Scientist: An arginine on one of the target's helices meets both chains of this antibody Fv. The target is a Pseudomonadota response regulator with CheY-like receiver and AraC-type DNA-binding domains, though this sequence may cover only one domain.

Target: MASPLLLIVDDSKMARMMIAHIVRDLRPDWRLAEAANGAEALTMLEQEPPSLVSMDINMPGMSGLEVAGRIRLHYPEIRIVLCTANIQDAVRKTAEKAGVKFVAKPITPASVARMVALFEE

Starting Fv: VH: QVQLQESGPGLVKPSETLSLTCTVSGFTVSKEIWHWVRQAPGKGLEWLGVIGPNGETFYNTPFTSRLTISVDTSKNQFSLKLSSVTAADTAVYYCARELLVYFSHWGQGTLVTVSS VL: EIVLTQSPDFQSVTPKEKVTITCRASQSGGLLIHWYQQKPDQSPKLLIKHNSTLQSGIPSRFSGSGSGTDFTLTINSLEAEDAATYYCQQNSLFNVTFGQGTKLEIK

Predicted structure:
């Protein structure tokens, strides 16, 4: 099976670097790509669709919830994990949308390990 | 080959309901995002509304009380109904498919004239 | 609602010239602008998606650029078949708006 491609979507360069670093330690066989916003993420999906997406909910312009919803509608096989300060609120807003999972902020080795586990469920 | 084709009456009387159907080939209608867009003669494009694969609809604000968009999976079609029409509703009506926030496919368009 | 304002409304141009059409959004932040060409009695035709990605089958003389609130469609070395009306479009939270259109005519 081909190595997964993880797309890391976050407007914070530091957050992307932290996630990428920890993921490289946990899954050195995974390929990584980055997007700074929803526009870049959607463009990348048409060029080289990832199998996995890590997405910050709070981004300027198109929110991570809207981007994730658009991805799931068009590519239901892509697994998405959203990063949120409030998991309970995010689950309520998505109301049983299948295939979207959540991890709590802040980004830490523990939260990224949780994210990797969710991608592999 | 992908194709979208609008069909319906070309003439509708004022106060009646404009009803159009878009026949879809090359896609499964229940798995895509479908829009209606219109263009009055000599005017620009005006978005009417959208229906998603879950049946959820969003309508442009001026049309919320008059517009219904629906899907018929057995015929692989989606439809538009616009009630209480006036001459201002005379336009070419297009069906369109959305992919990742842009319109990837457009129907040919059908002119509907609202006249006595 | 995000309002898109195109400039110019109309332009008469000579073949082989460079043409620039602008689309200004009333709000900033992560917008994706798409560009369509419409010839008389035809459906709109997608030229550029996601600000700058050229649609398959569209000539390379077309390009798109911009970010924030200011977006541009450029036609490098205009050809006679490029006489048409051009629209920009955005779609945020399932609310779609189009620019008012820019009509290009060939001298």

Colleague: That is Arg70, numbering sequentially along each chain, as we also do for the antibody. Binder residues carry the label heavy or light, and all others are the target's. Every structure and effect on binding here comes from computation, not measurement.

Scientist: Heavy Leu99, in CDR-H3, rests against His74. What does L99G do?

Colleague: Predicted binding is about the same, so the start remains our working design. The glycine makes a backbone hydrogen bond to His74 while heavy Leu100 loses its own. The side chain seems dispensable.

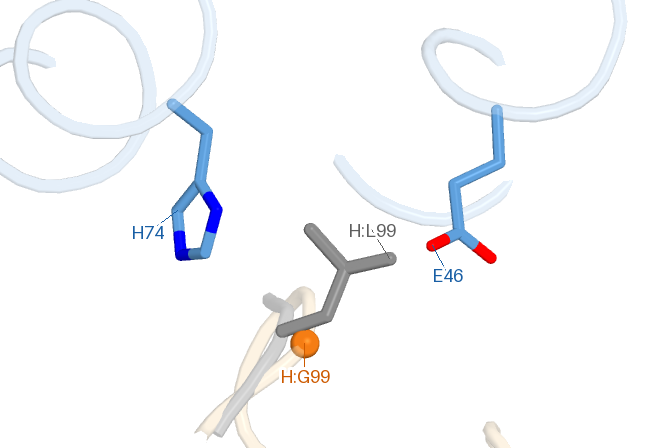
Heavy L99G near Glu46 and His74, with the old side chain gray, the new residue orange and target residues blue. Throughout, dashed lines are the polar contacts of just the one model drawn; the text follows the consensus of the predictions, so the two can differ.

Scientist: Heavy Pro53, in CDR-H2, touches Leu73. What about P53W?

Colleague: It is computed to be strongly unfavorable. The mutant has no reliable placement, so I can only suggest that tryptophan crowds the site or that proline shapes the loop.

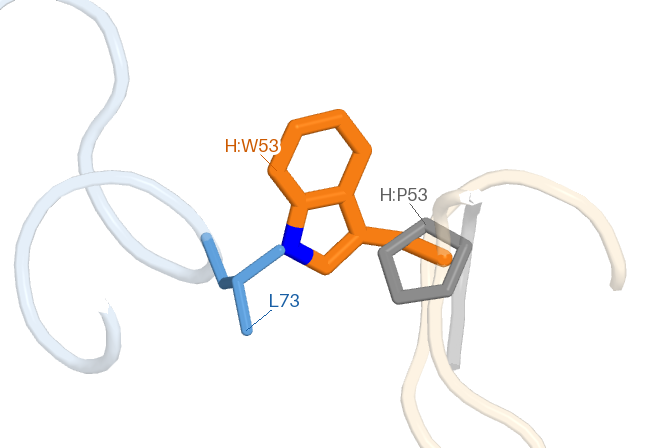
Heavy P53W beside Leu73, laid onto the working design's pose.

Scientist: Heavy Val101 lies against Arg70. How does V101L fare?

Colleague: The modelled interaction gets weaker, and valine stays. The new contacts are uncertain, but leucine's branching may fit this spot poorly.

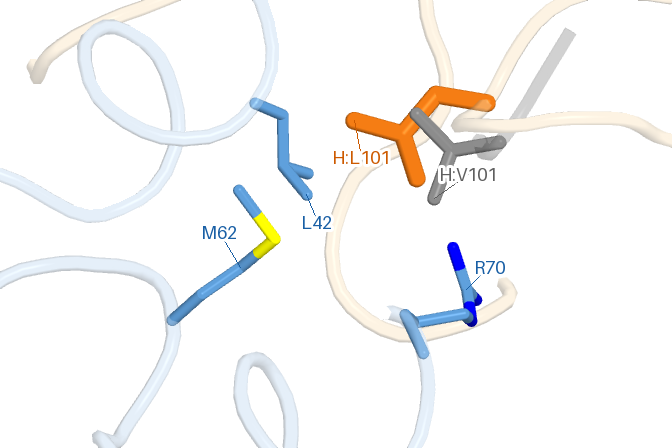
Heavy V101L with Leu42, Met62 and Arg70.

Scientist: Suppose we combine heavy L99G + light N91S. The leucine touches His74, and the asparagine, in CDR-L3, hydrogen-bonds to Arg70.

Colleague: The computed effect is neutral, and neither change is kept. Glycine again takes over heavy Leu100's backbone bond to His74, while serine only grazes Glu66 and Arg70. The asparagine's bond appears nonessential.

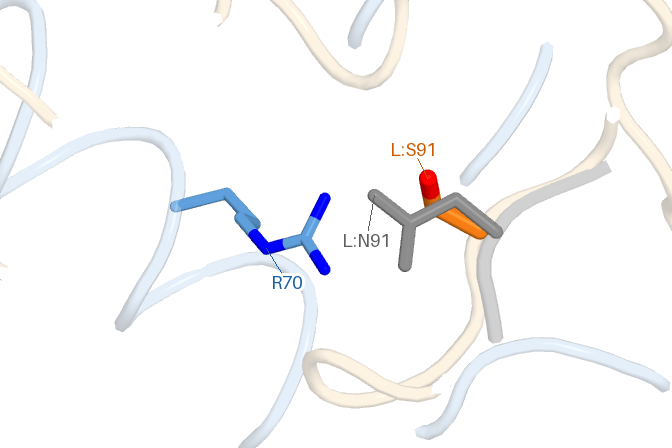
Light N91S beside Arg70.

Scientist: Heavy Ile33, in CDR-H1, sits against Leu73 and His74. And I33N?

Colleague: That is predicted to impair binding. No dependable pose emerges, but a polar amide is probably a poor substitute for hydrophobic packing there.

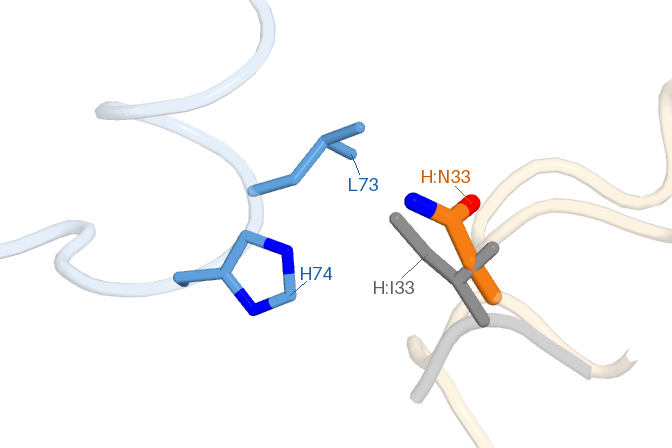
Heavy I33N with Leu73 and His74, laid onto the working design's pose.

Scientist: Heavy Glu98, in CDR-H3, forms a salt bridge with Arg70. What happens with E98M?

Colleague: It is predicted to destabilize the complex greatly. The geometry is unresolved, though the likely cost is the charge pairing, which methionine cannot supply.

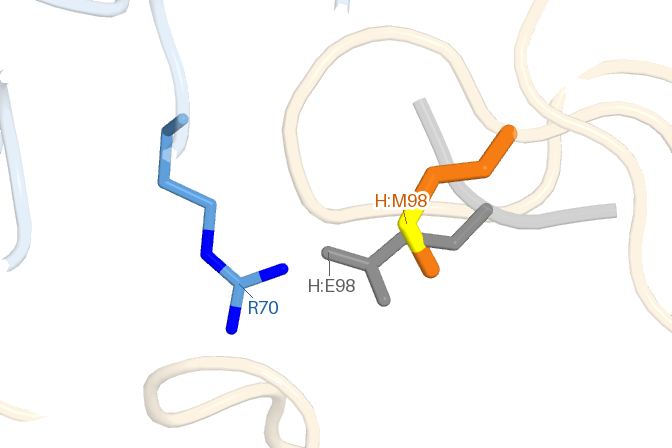
Heavy E98M beside Arg70.

Scientist: Heavy Gly52, in CDR-H2, has no consistent contact with the target. What does G52L give?

Colleague: The modelled interaction gets much stronger, and this becomes the working design. The leucine just brushes Leu73, and heavy Pro53 stops packing there, so contacts don't explain the gain. Replacing a flexible glycine might steady the loop.

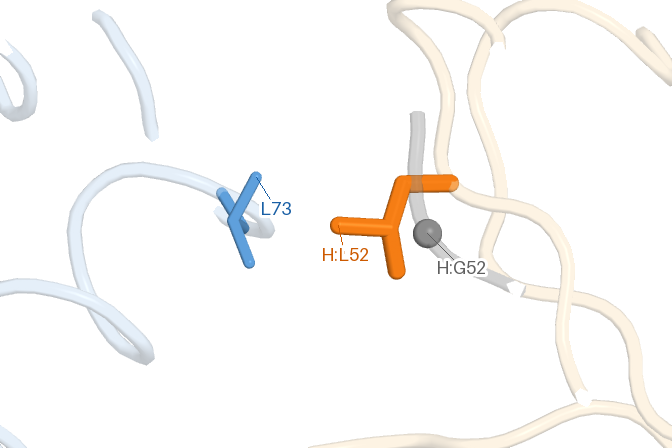
Heavy G52L near Leu73.

Scientist: Light Leu32, in CDR-L1, now touches Ala39 and Met62. Light Leu93, in CDR-L3, leans on Glu66 and makes a backbone hydrogen bond to it. How about L32I + L93N?

Colleague: The pair is computed to be highly favorable, and both are carried forward. Isoleucine keeps the same partners, while asparagine keeps the backbone bond without the packing. Perhaps isoleucine fits better, or a polar residue suits acidic Glu66, but neither change can be credited alone.

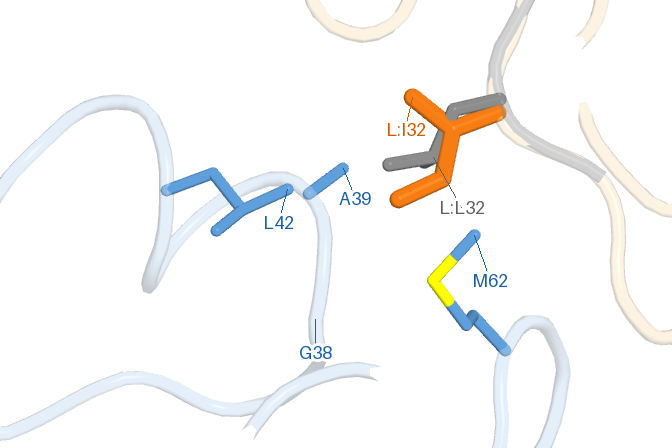
Light L32I with Gly38, Ala39, Leu42 and Met62.

Scientist: Take heavy L99S + light N91Q, where the old residues contact His74 and Arg70 respectively. What follows?

Colleague: Together they are predicted to impair binding severely, so both are dropped. Serine scarcely reaches Glu46 and His74, while glutamine hydrogen-bonds to Arg70 and presses against it. Elsewhere, heavy Leu100 loses contact with Leu42, and light Gly30 loses its backbone bond to Gly61. Since glycine at heavy 99 and serine at light 91 are tolerated, the longer glutamine may be displacing the interface, though this mutant doesn't isolate it.

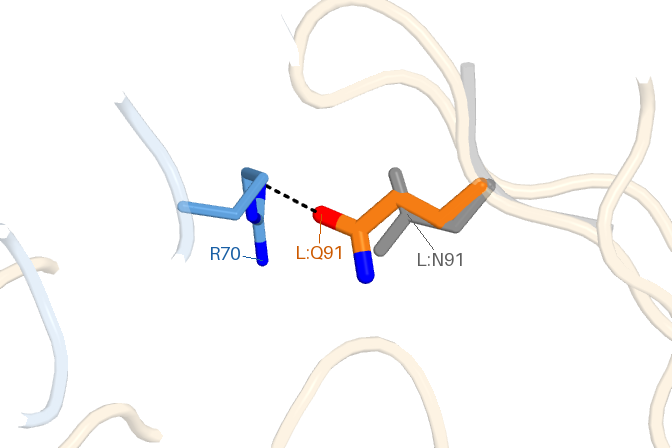
Light N91Q beside Arg70.

Scientist: Heavy Glu56, in CDR-H2, makes a salt bridge with Lys97. What about E56D?

Colleague: The modelled interaction holds level, and glutamate stays. Aspartate also forms the bridge, suggesting that either length can reach the flexible lysine.

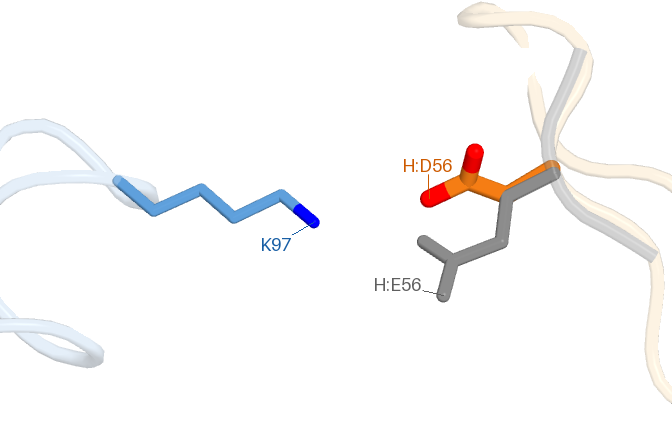
Heavy E56D beside Lys97.

Scientist: Heavy Val101 still rests on Arg70. What does V101F do?

Colleague: It is predicted to stabilize the complex and joins the working design. The ring contacts Leu42, Met62, Glu66 and Val67 as well as Arg70. Heavy Leu100 gains contact with Ile71, and light His50 now packs against Thr43, moving its hydrogen bond from there to Glu46. A flat ring probably fills this largely hydrophobic patch in a way that branched valine and leucine cannot.

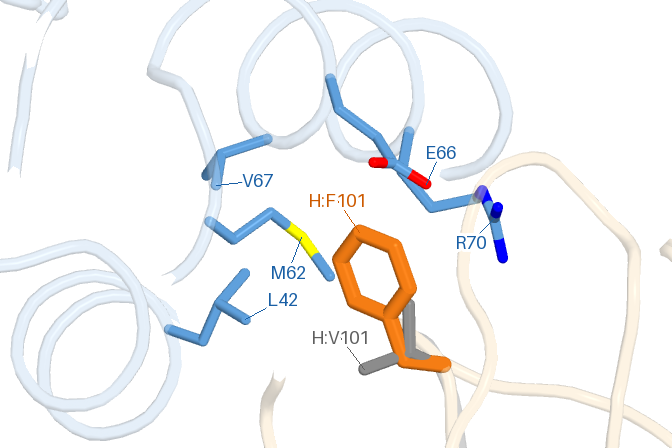
Heavy V101F with Leu42, Met62, Glu66, Val67 and Arg70.

Scientist: With heavy Phe101 spanning that patch, how does F101T compare?

Colleague: It is computed to be unfavorable, so phenylalanine remains. Threonine reaches only Arg70, and the shifts at heavy Leu100 and light His50 reverse. Light Asn91 gains a backbone hydrogen bond to Arg70, apparently too little to repay the lost packing.

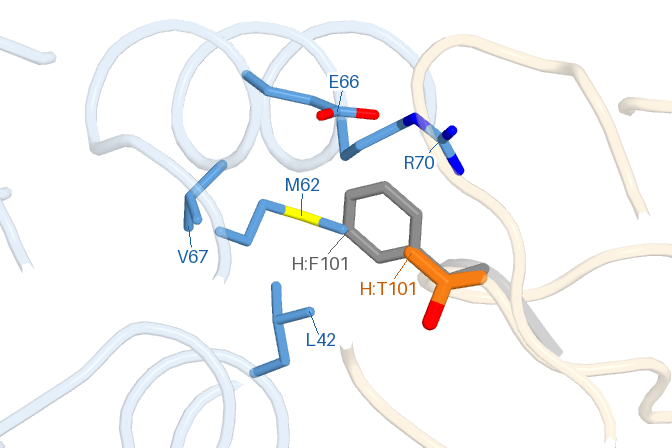
Heavy F101T with Leu42, Met62, Glu66, Val67 and Arg70.

Scientist: Heavy Glu98 is still paired with Arg70. And E98S?

Colleague: The modelled interaction gets far weaker, with no trustworthy pose. A small polar residue fares badly, as hydrophobic methionine does, which points to the missing negative charge.

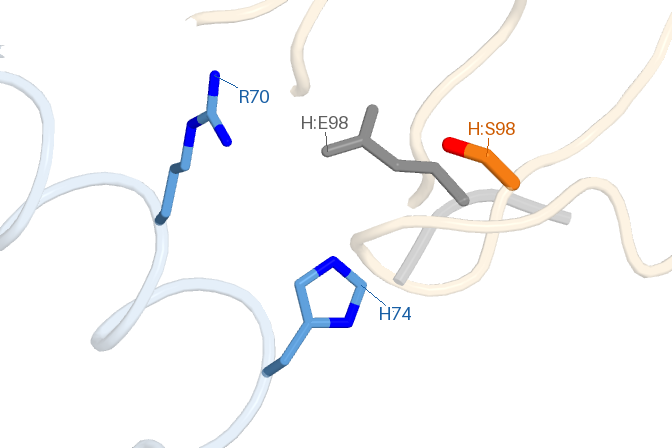
Heavy E98S with Arg70 and His74.

Scientist: Light Ser92, in CDR-L3, only skims Glu66. What comes of S92G?

Colleague: Predicted binding hardly moves, and serine is retained. Glycine skims Glu66 too, and light Asn91 gains a backbone hydrogen bond to Arg70. The serine's hydroxyl probably contributes little.

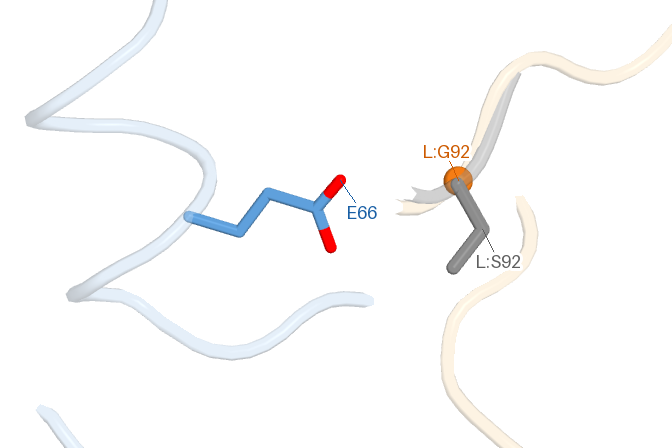
Light S92G near Glu66.

Scientist: Light Gly30, in CDR-L1, hydrogen-bonds to Gly61, backbone to backbone. What about G30Q?

Colleague: It is computed to make little difference and isn't adopted. Glutamine gives up that bond and makes only glancing contact with Gly61 and Met62, so the bond alone seems to matter little.

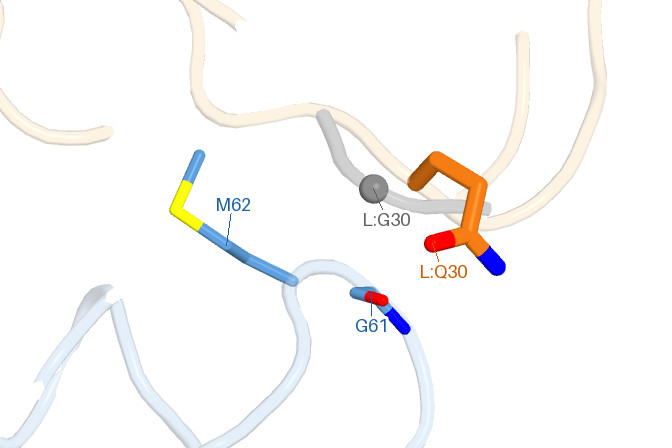
Light G30Q with Gly61 and Met62.

Scientist: Which design ranks best overall?

Colleague: The one carrying heavy G52L + V101F and light L32I + L93N. Together, these changes are predicted to improve binding greatly over the start.

Its sequence: VH: QVQLQESGPGLVKPSETLSLTCTVSGFTVSKEIWHWVRQAPGKGLEWLGVILPNGETFYNTPFTSRLTISVDTSKNQFSLKLSSVTAADTAVYYCARELLFYFSHWGQGTLVTVSS VL: EIVLTQSPDFQSVTPKEKVTITCRASQSGGLIIHWYQQKPDQSPKLLIKHNSTLQSGIPSRFSGSGSGTDFTLTINSLEAEDAATYYCQQNSNFNVTFGQGTKLEIK

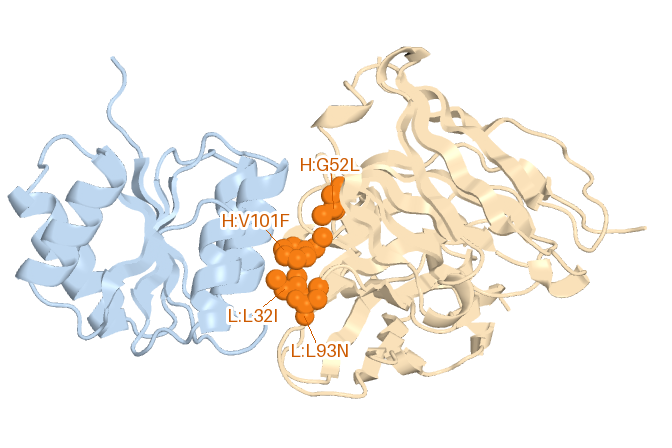
The whole final complex, with the target pale blue, the binder pale orange and side chains that differ from the start as orange spheres.

Scientist: So what does this target want from a binder?

Colleague: The predictions favor surrounding Arg70, with glutamate at heavy 98 to pair with its charge and an aromatic ring at heavy 101 to cover the neighboring Leu42, Met62 and Val67. They also favor a hydrophobic side chain at heavy 33 against Leu73 and His74, leucine over glycine at heavy 52, and light Ile32 with light Asn93 as a pair. Either acid serves at heavy 56, while heavy 99, light 30 and light 92 show some tolerance.

In the model, heavy Leu100 and light Phe94 add packing, and heavy Tyr102, light Lys49 and light His50 give Glu46 polar partners, though no mutant tests them. The predictions argue against removing the charge at heavy 98, against tryptophan at heavy 53, asparagine at heavy 33 and leucine or threonine at heavy 101, and against combining heavy L99S + light N91Q.